The starting design is a 65-residue helical minibinder set against a bacterial arginine--tRNA ligase, the enzyme that attaches arginine to its tRNA.

Target: MKLADLLDEALERARRLVAEKNPDMPADELEKLANAVGIGAVKYADLSKNRTTDYIFDWDNMLAFEGNTAPYMQYAYTRVLSVFRKADIDEQALASAPVIISEDREAQLAARLLQFEETLTVVAREGTPHVMCAYLYDVAGLFSGFYEHCPILSAENDAVRNSRLKLAQLTAKTLKLGLDTLGIETVERM

Starting design: ERSYFELILEFYSIMKNPDDDEYDEKAEELEEELEEFKKNTDSSLIAELIELILAFLERRRRRRR

In silico complex, binder last:
Amino acid sequence: MKLADLLDEALERARRLVAEKNPDMPADELEKLANAVGIGAVKYADLSKNRTTDYIFDWDNMLAFEGNTAPYMQYAYTRVLSVFRKADIDEQALASAPVIISEDREAQLAARLLQFEETLTVVAREGTPHVMCAYLYDVAGLFSGFYEHCPILSAENDAVRNSRLKLAQLTAKTLKLGLDTLGIETVERM
Amino acid sequence: ERSYFELILEFYSIMKNPDDDEYDEKAEELEEELEEFKKNTDSSLIAELIELILAFLERRRRRRR
Repeated sequence: MKLADLLDEALERARRLVAEKNPDMPADELEKLANAVGIGAVKYADLSKNRTTDYIFDWDNMLAFEGNTAPYMQYAYTRVLSVFRKADIDEQALASAPVIISEDREAQLAARLLQFEETLTVVAREGTPHVMCAYLYDVAGLFSGFYEHCPILSAENDAVRNSRLKLAQLTAKTLKLGLDTLGIETVERM
Repeated sequence: ERSYFELILEFYSIMKNPDDDEYDEKAEELEEELEEFKKNTDSSLIAELIELILAFLERRRRRRR
């Protein structure tokens, strides 16, 4: 199978998937989203050591919005951005607010985020993109657990809310920088 | 004059020894170096990562009291 045929199949599957999830999205916006998702899925499958022939038998996994896939990372990024679209952010207050780690889910996410610089250094030095893929998968999962158990916008007070917003902001930056390293486009909505 | 990587290795070393009688002294010295590094770095990412380190050191201090 030629690479072009593989990409065409991925794009067609991505188009159906994003259209199903976004029935009211304008056609030009939908096509851009489908391209980002489909191309991202193929790139990620290759970079995470999933061989293309293995994924011919598992297109559903390659394009899944959960598990070690580009659509999952892209989706995680959009979930973080959604928090900031809903928030009435005081940028100056947020920038000056300290990070406060009290809940275990906050600590788990923060600890993995802390490893980004060393992860990037290893990936760059050794040419090992699957290390970045594993890192991003861990970050996306830890953010999901943090988001589910640690309310951000309805946090108990401004100090806790701002601290959790800072963790979310760093998560978004980390996901974007990590995906940029892999040549995979982030999207703002899915 | 230590690099960011030397500072984070010191942090990991401190965190491995949760019952260290010298924790407050070691943490205070590291915090001073981290604050100076954060002030002087051009990297917003490094500054944000330093904020996480400082938050972990303070969390440990709270739990020891």

The binder's third helix lies across two target helices and a loop. Its Leu49, Leu52, Ile53 and Phe56 cover a nonpolar patch around target Ala110 and Leu114, while its Glu48, Glu51 and Arg59 form salt bridges. Its first helix adds contacts around target Leu114, Glu117 and Glu118.

Every structure and binding outcome here is computed, not measured. Each design edits the baseline, the best design so far, and is compared with it.

## Design 1

S43N changes a binder loop residue with no steady contact. F56L replaces the ring lying on target Ile101, Ala107, Ala110 and Ala111. Predicted affinity is about unchanged, so the baseline stays. Leu56 reaches only Ile101 and Ala107, but binder Arg59 gains contacts that may compensate.

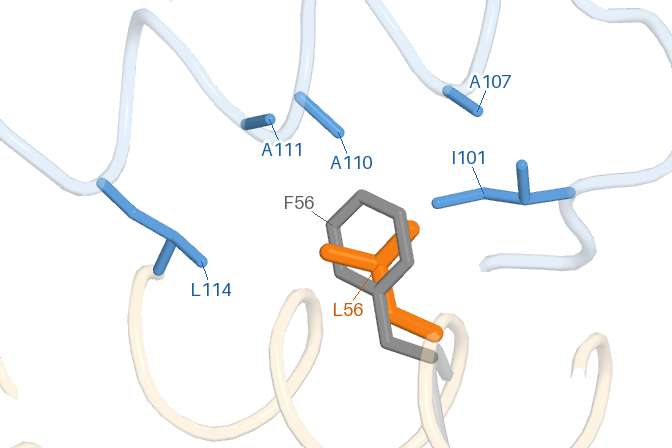
F56L beside target Ile101, Ala107, Ala110 and Ala111, with the old side chain gray, the new one orange and target residues blue. Here and below, any dashes link polar atoms that lie close in one sampled model; some don't hold up in repeat predictions, and the text doesn't count them.

## Design 2

L49I alters a contact with target Leu114, and R59Q replaces the arginine that rests on Ile101 and pairs with Asp104. Predicted binding is greatly weakened. No reliable pose emerges. Branching near the backbone may fit poorly at 49, and glutamine cannot form a salt bridge; either could be responsible.

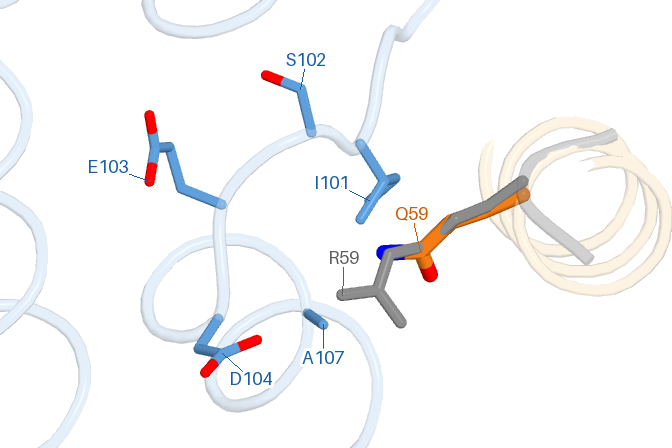
R59Q near target Ile101 and Asp104.

## Design 3

I53V shortens another residue on target Leu114, and R62A removes a hydrogen bond to the Ile101 backbone. The calculations find the pair roughly neutral for complex formation. Val53 still reaches Leu114, while Ala62 makes no lasting contact, suggesting that the hydrogen bond is dispensable.

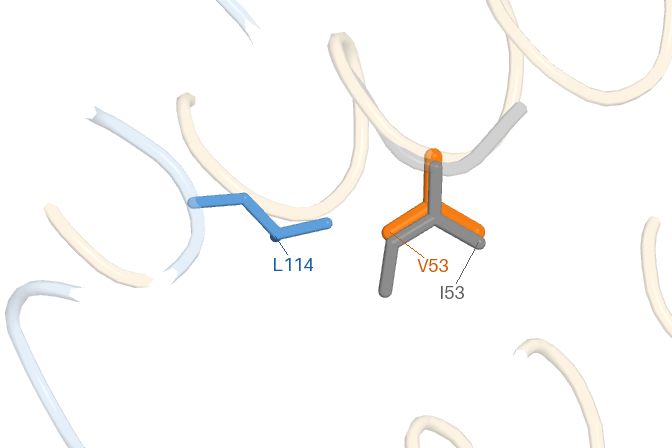
I53V beside target Leu114.

## Design 4

F5M replaces a ring on target Glu117, and R62Y changes the hydrogen-bond donor to Ile101. The modelled grip neither tightens nor loosens appreciably. Met5 only grazes Glu118 and Tyr62 has no steady partner. Binder Arg59 now bonds to the Ile101 backbone, perhaps standing in for Arg62.

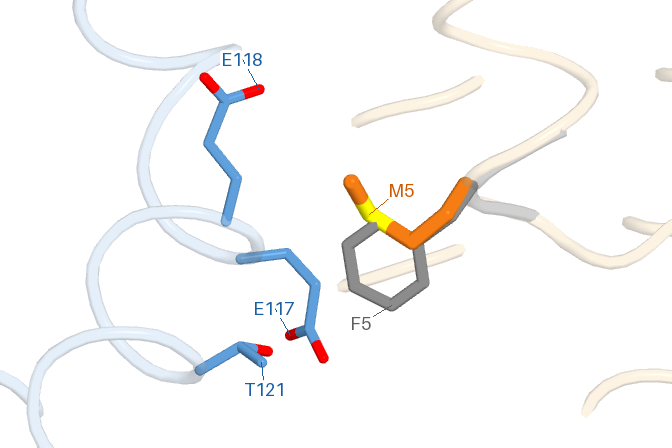
F5M near target Glu117 and Glu118.

## Design 5

F5W enlarges the ring on target Glu117, and F56Y adds a hydroxyl to the ring on Ile101 and the three alanines. Predicted affinity worsens sharply. The binder cannot be placed with confidence. A hydroxyl may be costly to bury on a nonpolar surface, or tryptophan may be too bulky.

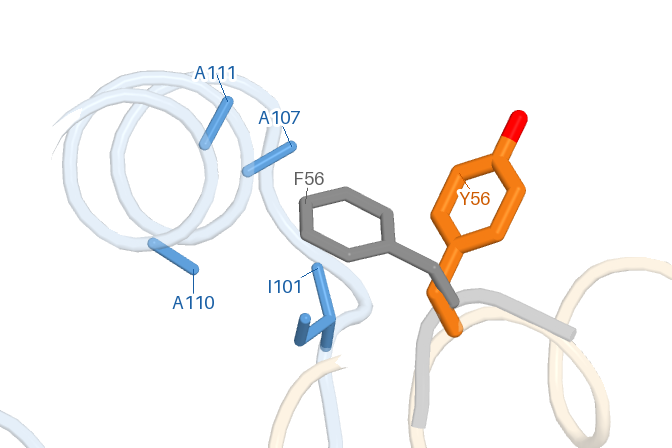
F56Y laid onto the earlier design's pose, with target Ile101, Ala107, Ala110 and Ala111.

## Design 6

L49T puts a polar residue where leucine meets target Leu114, and R59M removes the charge paired with Asp104. The prediction flags a large affinity loss. Again there is no dependable pose. As in design 2, nonpolar packing and a salt bridge are probably disturbed together.

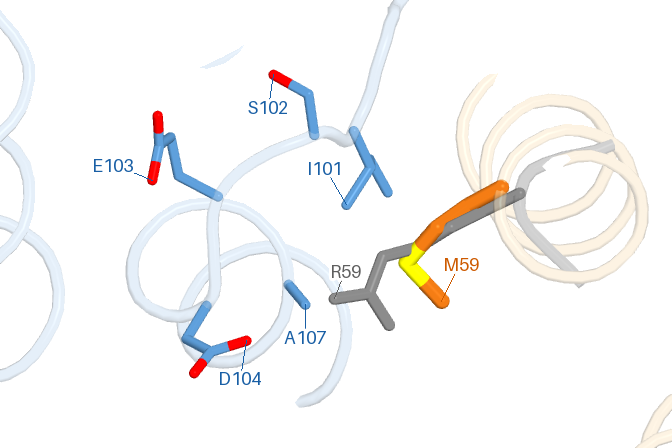
R59M near target Ile101 and Asp104.

## Design 7

L45F enlarges the residue on target Phe116, while F56L trims the ring on Ile101 and the alanines. Predicted binding improves, and both edits enter the baseline. Phe45 touches Leu170 and Leu177 as well as Phe116, and Leu56 keeps Ile101, Ala107 and Ala110. Wider nonpolar coverage at 45 is a plausible reason, since F56L brings no gain in design 1, but neither edit is tested alone.

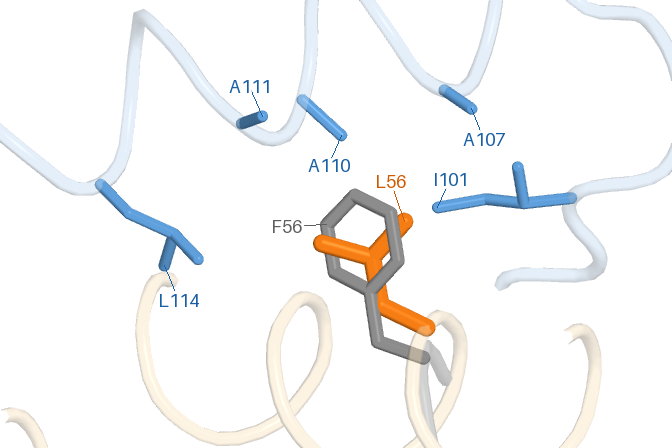
F56L beside target Ile101, Ala107 and Ala110.

## Design 8

L49V shortens the side chain on target Leu114. R59Y replaces an arginine now contacting Ile101, Ser102, Asp104 and Ala107. The calculations strongly disfavor this complex. Val49 still meets Leu114, and Tyr59 hydrogen-bonds to Asp104, but binder Phe45 loses Phe116 and Leu177. New polar contacts apparently cannot make up for disturbed packing farther along the helix.

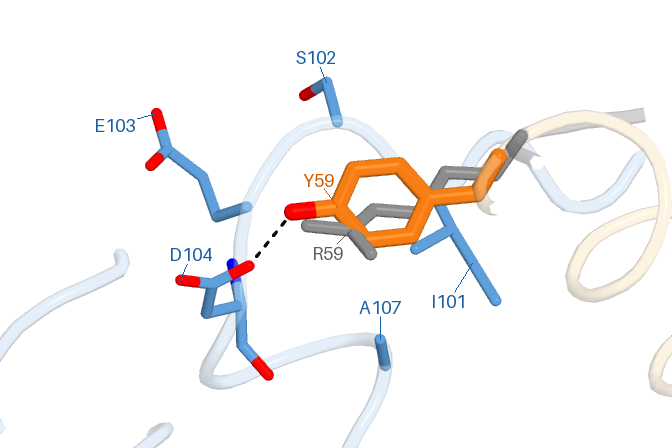
R59Y beside target Ile101, Ser102, Glu103, Asp104 and Ala107.

## Design 9

E48Y replaces the glutamate that lies on target Leu170 and pairs with Lys173. R62F removes the bond to the Ile101 backbone. The modelled grip loosens greatly. Tyr48 lies on Lys166 and Leu170, and Phe62 finds no steady partner. Since position 62 tolerates other changes, the missing Lys173 salt bridge is the likelier cause.

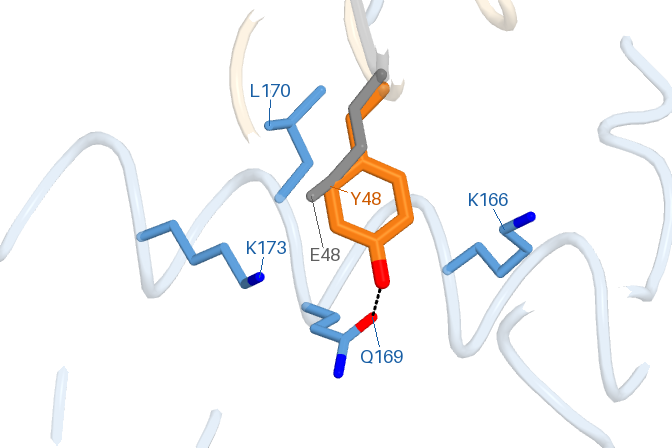
E48Y near target Lys166, Leu170 and Lys173.

## Design 10

L9R changes a first-helix residue with no steady target contact. L56F restores the ring where leucine touches Ile101, Ala107 and Ala110. Predicted affinity improves, and both edits are carried forward. Phe56 extends to Ala111 and Leu114, and binder Phe45 gains Lys173, while Arg9 stays off the target. Fuller packing may help, but an indirect effect of Arg9 cannot be excluded.

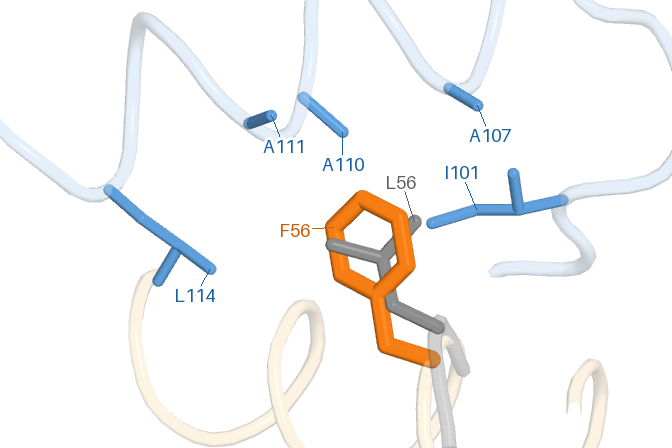
L56F beside target Ile101, Ala107, Ala110, Ala111 and Leu114.

## Design 11

F5I replaces the ring on target Glu117, and F11H changes one that only brushes Leu114. The prediction flags an affinity loss. Ile5 has no steady contact, and His11 remains marginal. Methionine is tolerated at 5 with little contact, so the contacts alone do not explain this result.

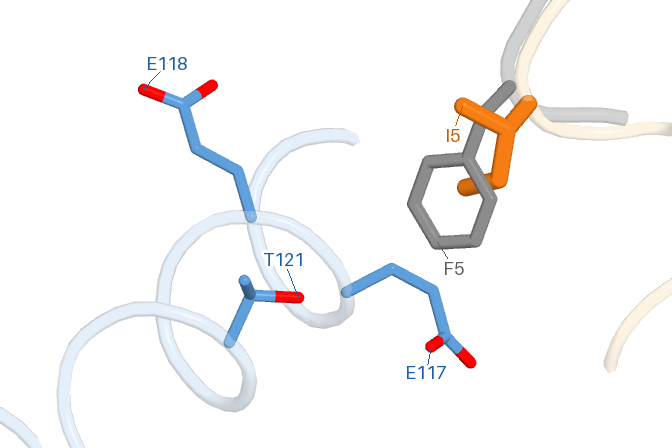
F5I near target Glu117, Glu118 and Thr121.

## Design 12

L49P replaces the leucine on target Leu114, and R62N shortens the donor to Ile101. Predicted binding is much weaker. No convincing pose is found. Proline lacks the backbone NH that a helix needs, so it probably distorts the main binding helix.

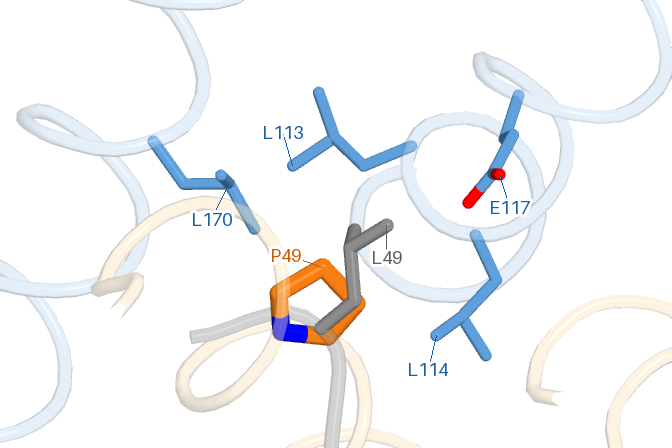
L49P near target Leu113, Leu114 and Leu170.

## Design 13

D20N changes a binder loop residue with no steady contact, and F56L shrinks the ring spanning target Ile101 to Leu114. The calculations find this about neutral, and the baseline stays. Leu56 keeps only Ile101 and Ala107, while binder Ile8 and Phe11 regain Leu114. This cautions against crediting Phe56 alone for design 10.

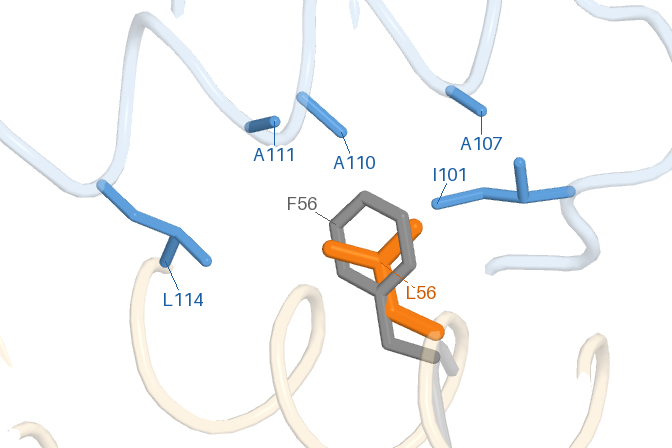
F56L beside target Ile101, Ala107 and Leu114.

## Design 14

F45M replaces the ring on target Phe116, Leu170, Lys173, Thr174 and Leu177. F56V shrinks the ring spanning Ile101 to Leu114. The modelled grip loosens drastically. The pose becomes uncertain, perhaps because both ends of the nonpolar face lose bulk at once.

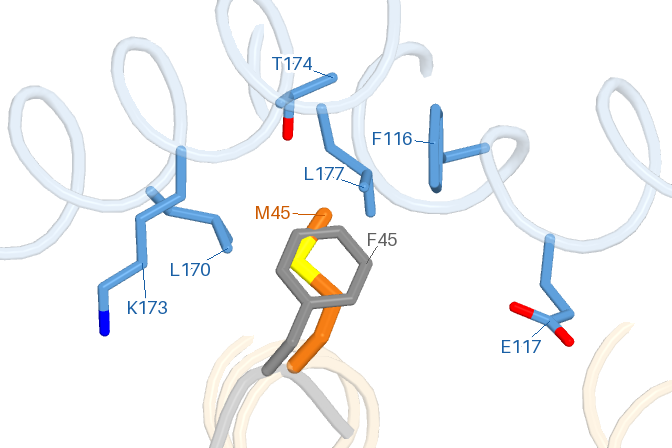
F45M near target Phe116, Leu170 and Leu177.

## Design 15

E51Y removes the salt bridge to target Lys166, and R62T the bond to Ile101. Predicted affinity is roughly maintained, leaving the baseline in place. Tyr51 lies against Ser96, Pro98 and Lys166 and hydrogen-bonds to the Ala95 backbone, which may offset the lost charge pair. Thr62 makes no steady contact.

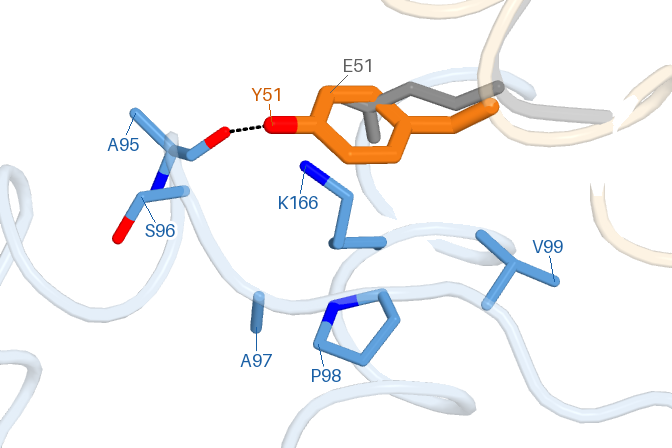
E51Y beside target Ala95, Ser96, Pro98 and Lys166.

## Design 16

Y4I replaces a ring on target Glu117, and E48M neutralizes the glutamate on Leu170 and Lys173. The prediction flags a steep affinity loss. Ile4 loses contact, while Met48 touches Lys166, Gln169, Leu170 and Lys173 without a salt bridge. Together with design 9, this suggests that packing cannot replace the charge at 48.

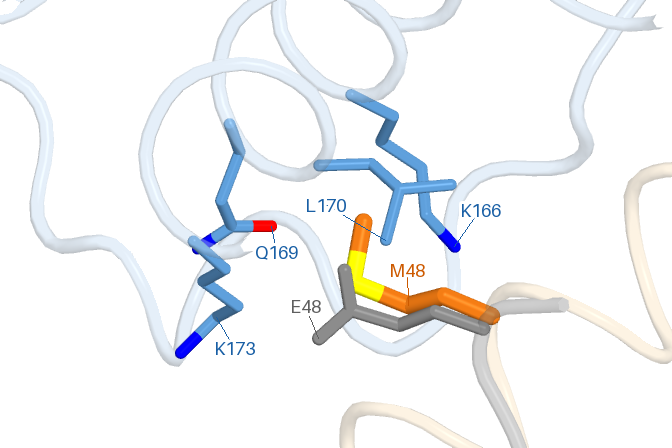
E48M beside target Lys166, Gln169, Leu170 and Lys173.

## Design 17

F45W enlarges the ring among target Phe116, Leu170 and Leu177, and F56M replaces the ring spanning Ile101 to Leu114. Predicted binding weakens. Trp45 hydrogen-bonds to Glu117 but loses Leu177, and Met56 keeps only Ile101 and Ala107. Leucine is tolerated at 56 with those same contacts, so a poorer fit at 45 is plausible.

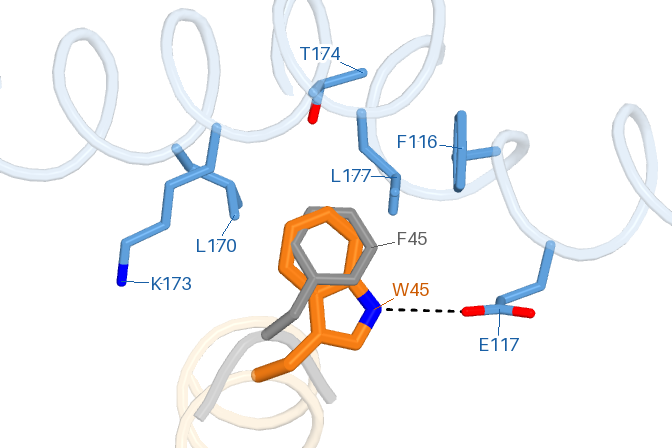
F45W near target Phe116, Glu117, Leu170 and Leu177.

## Design 18

I46N makes the residue on target Glu117 polar, and L49W puts a large ring in place of the leucine on Leu114. The calculations strongly disfavor complex formation. No trustworthy pose results. Tryptophan may crowd the interface, and asparagine is less suited to a helix.

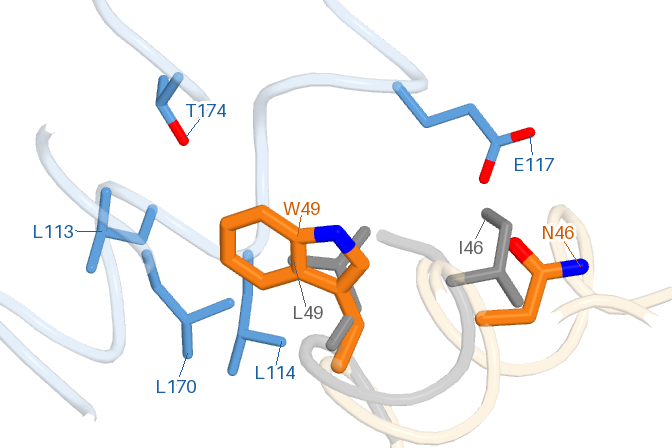
L49W and I46N near target Leu113, Leu114, Glu117 and Leu170.

## What the predictions favor

Design 10 is the best overall, with a confidently modelled interface and better predicted binding than the start. Its net edits are L9R and L45F.

Final design: ERSYFELIREFYSIMKNPDDDEYDEKAEELEEELEEFKKNTDSSFIAELIELILAFLERRRRRRR

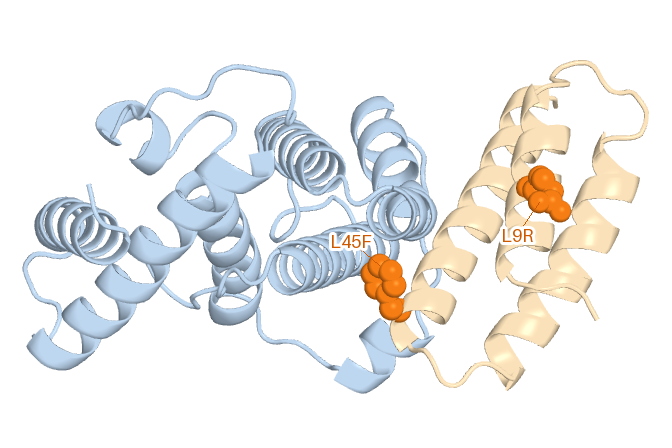
The final complex, with the target pale blue, the binder pale orange and side chains that differ from the start as orange spheres.

The predictions favor an unbroken helix with a nonpolar face. Binder position 45 does best with phenylalanine against target Phe116, Leu170 and Leu177. Leu49, Leu52 and isoleucine or valine at 53 cover target Leu114, and phenylalanine or leucine at 56 meets Ile101 and Ala107. Flanking charges appear useful: Glu48 for target Lys173, and Arg59 for target Asp104. Position 51 accepts glutamate or tyrosine, and 62 tolerates several side chains.

Because edits come in pairs, the warnings are inferences. The predictions argue against replacing Leu49, removing the charge at 48 or 59, shrinking 45 and 56 together, or moving to tryptophan at 45 or tyrosine at 56.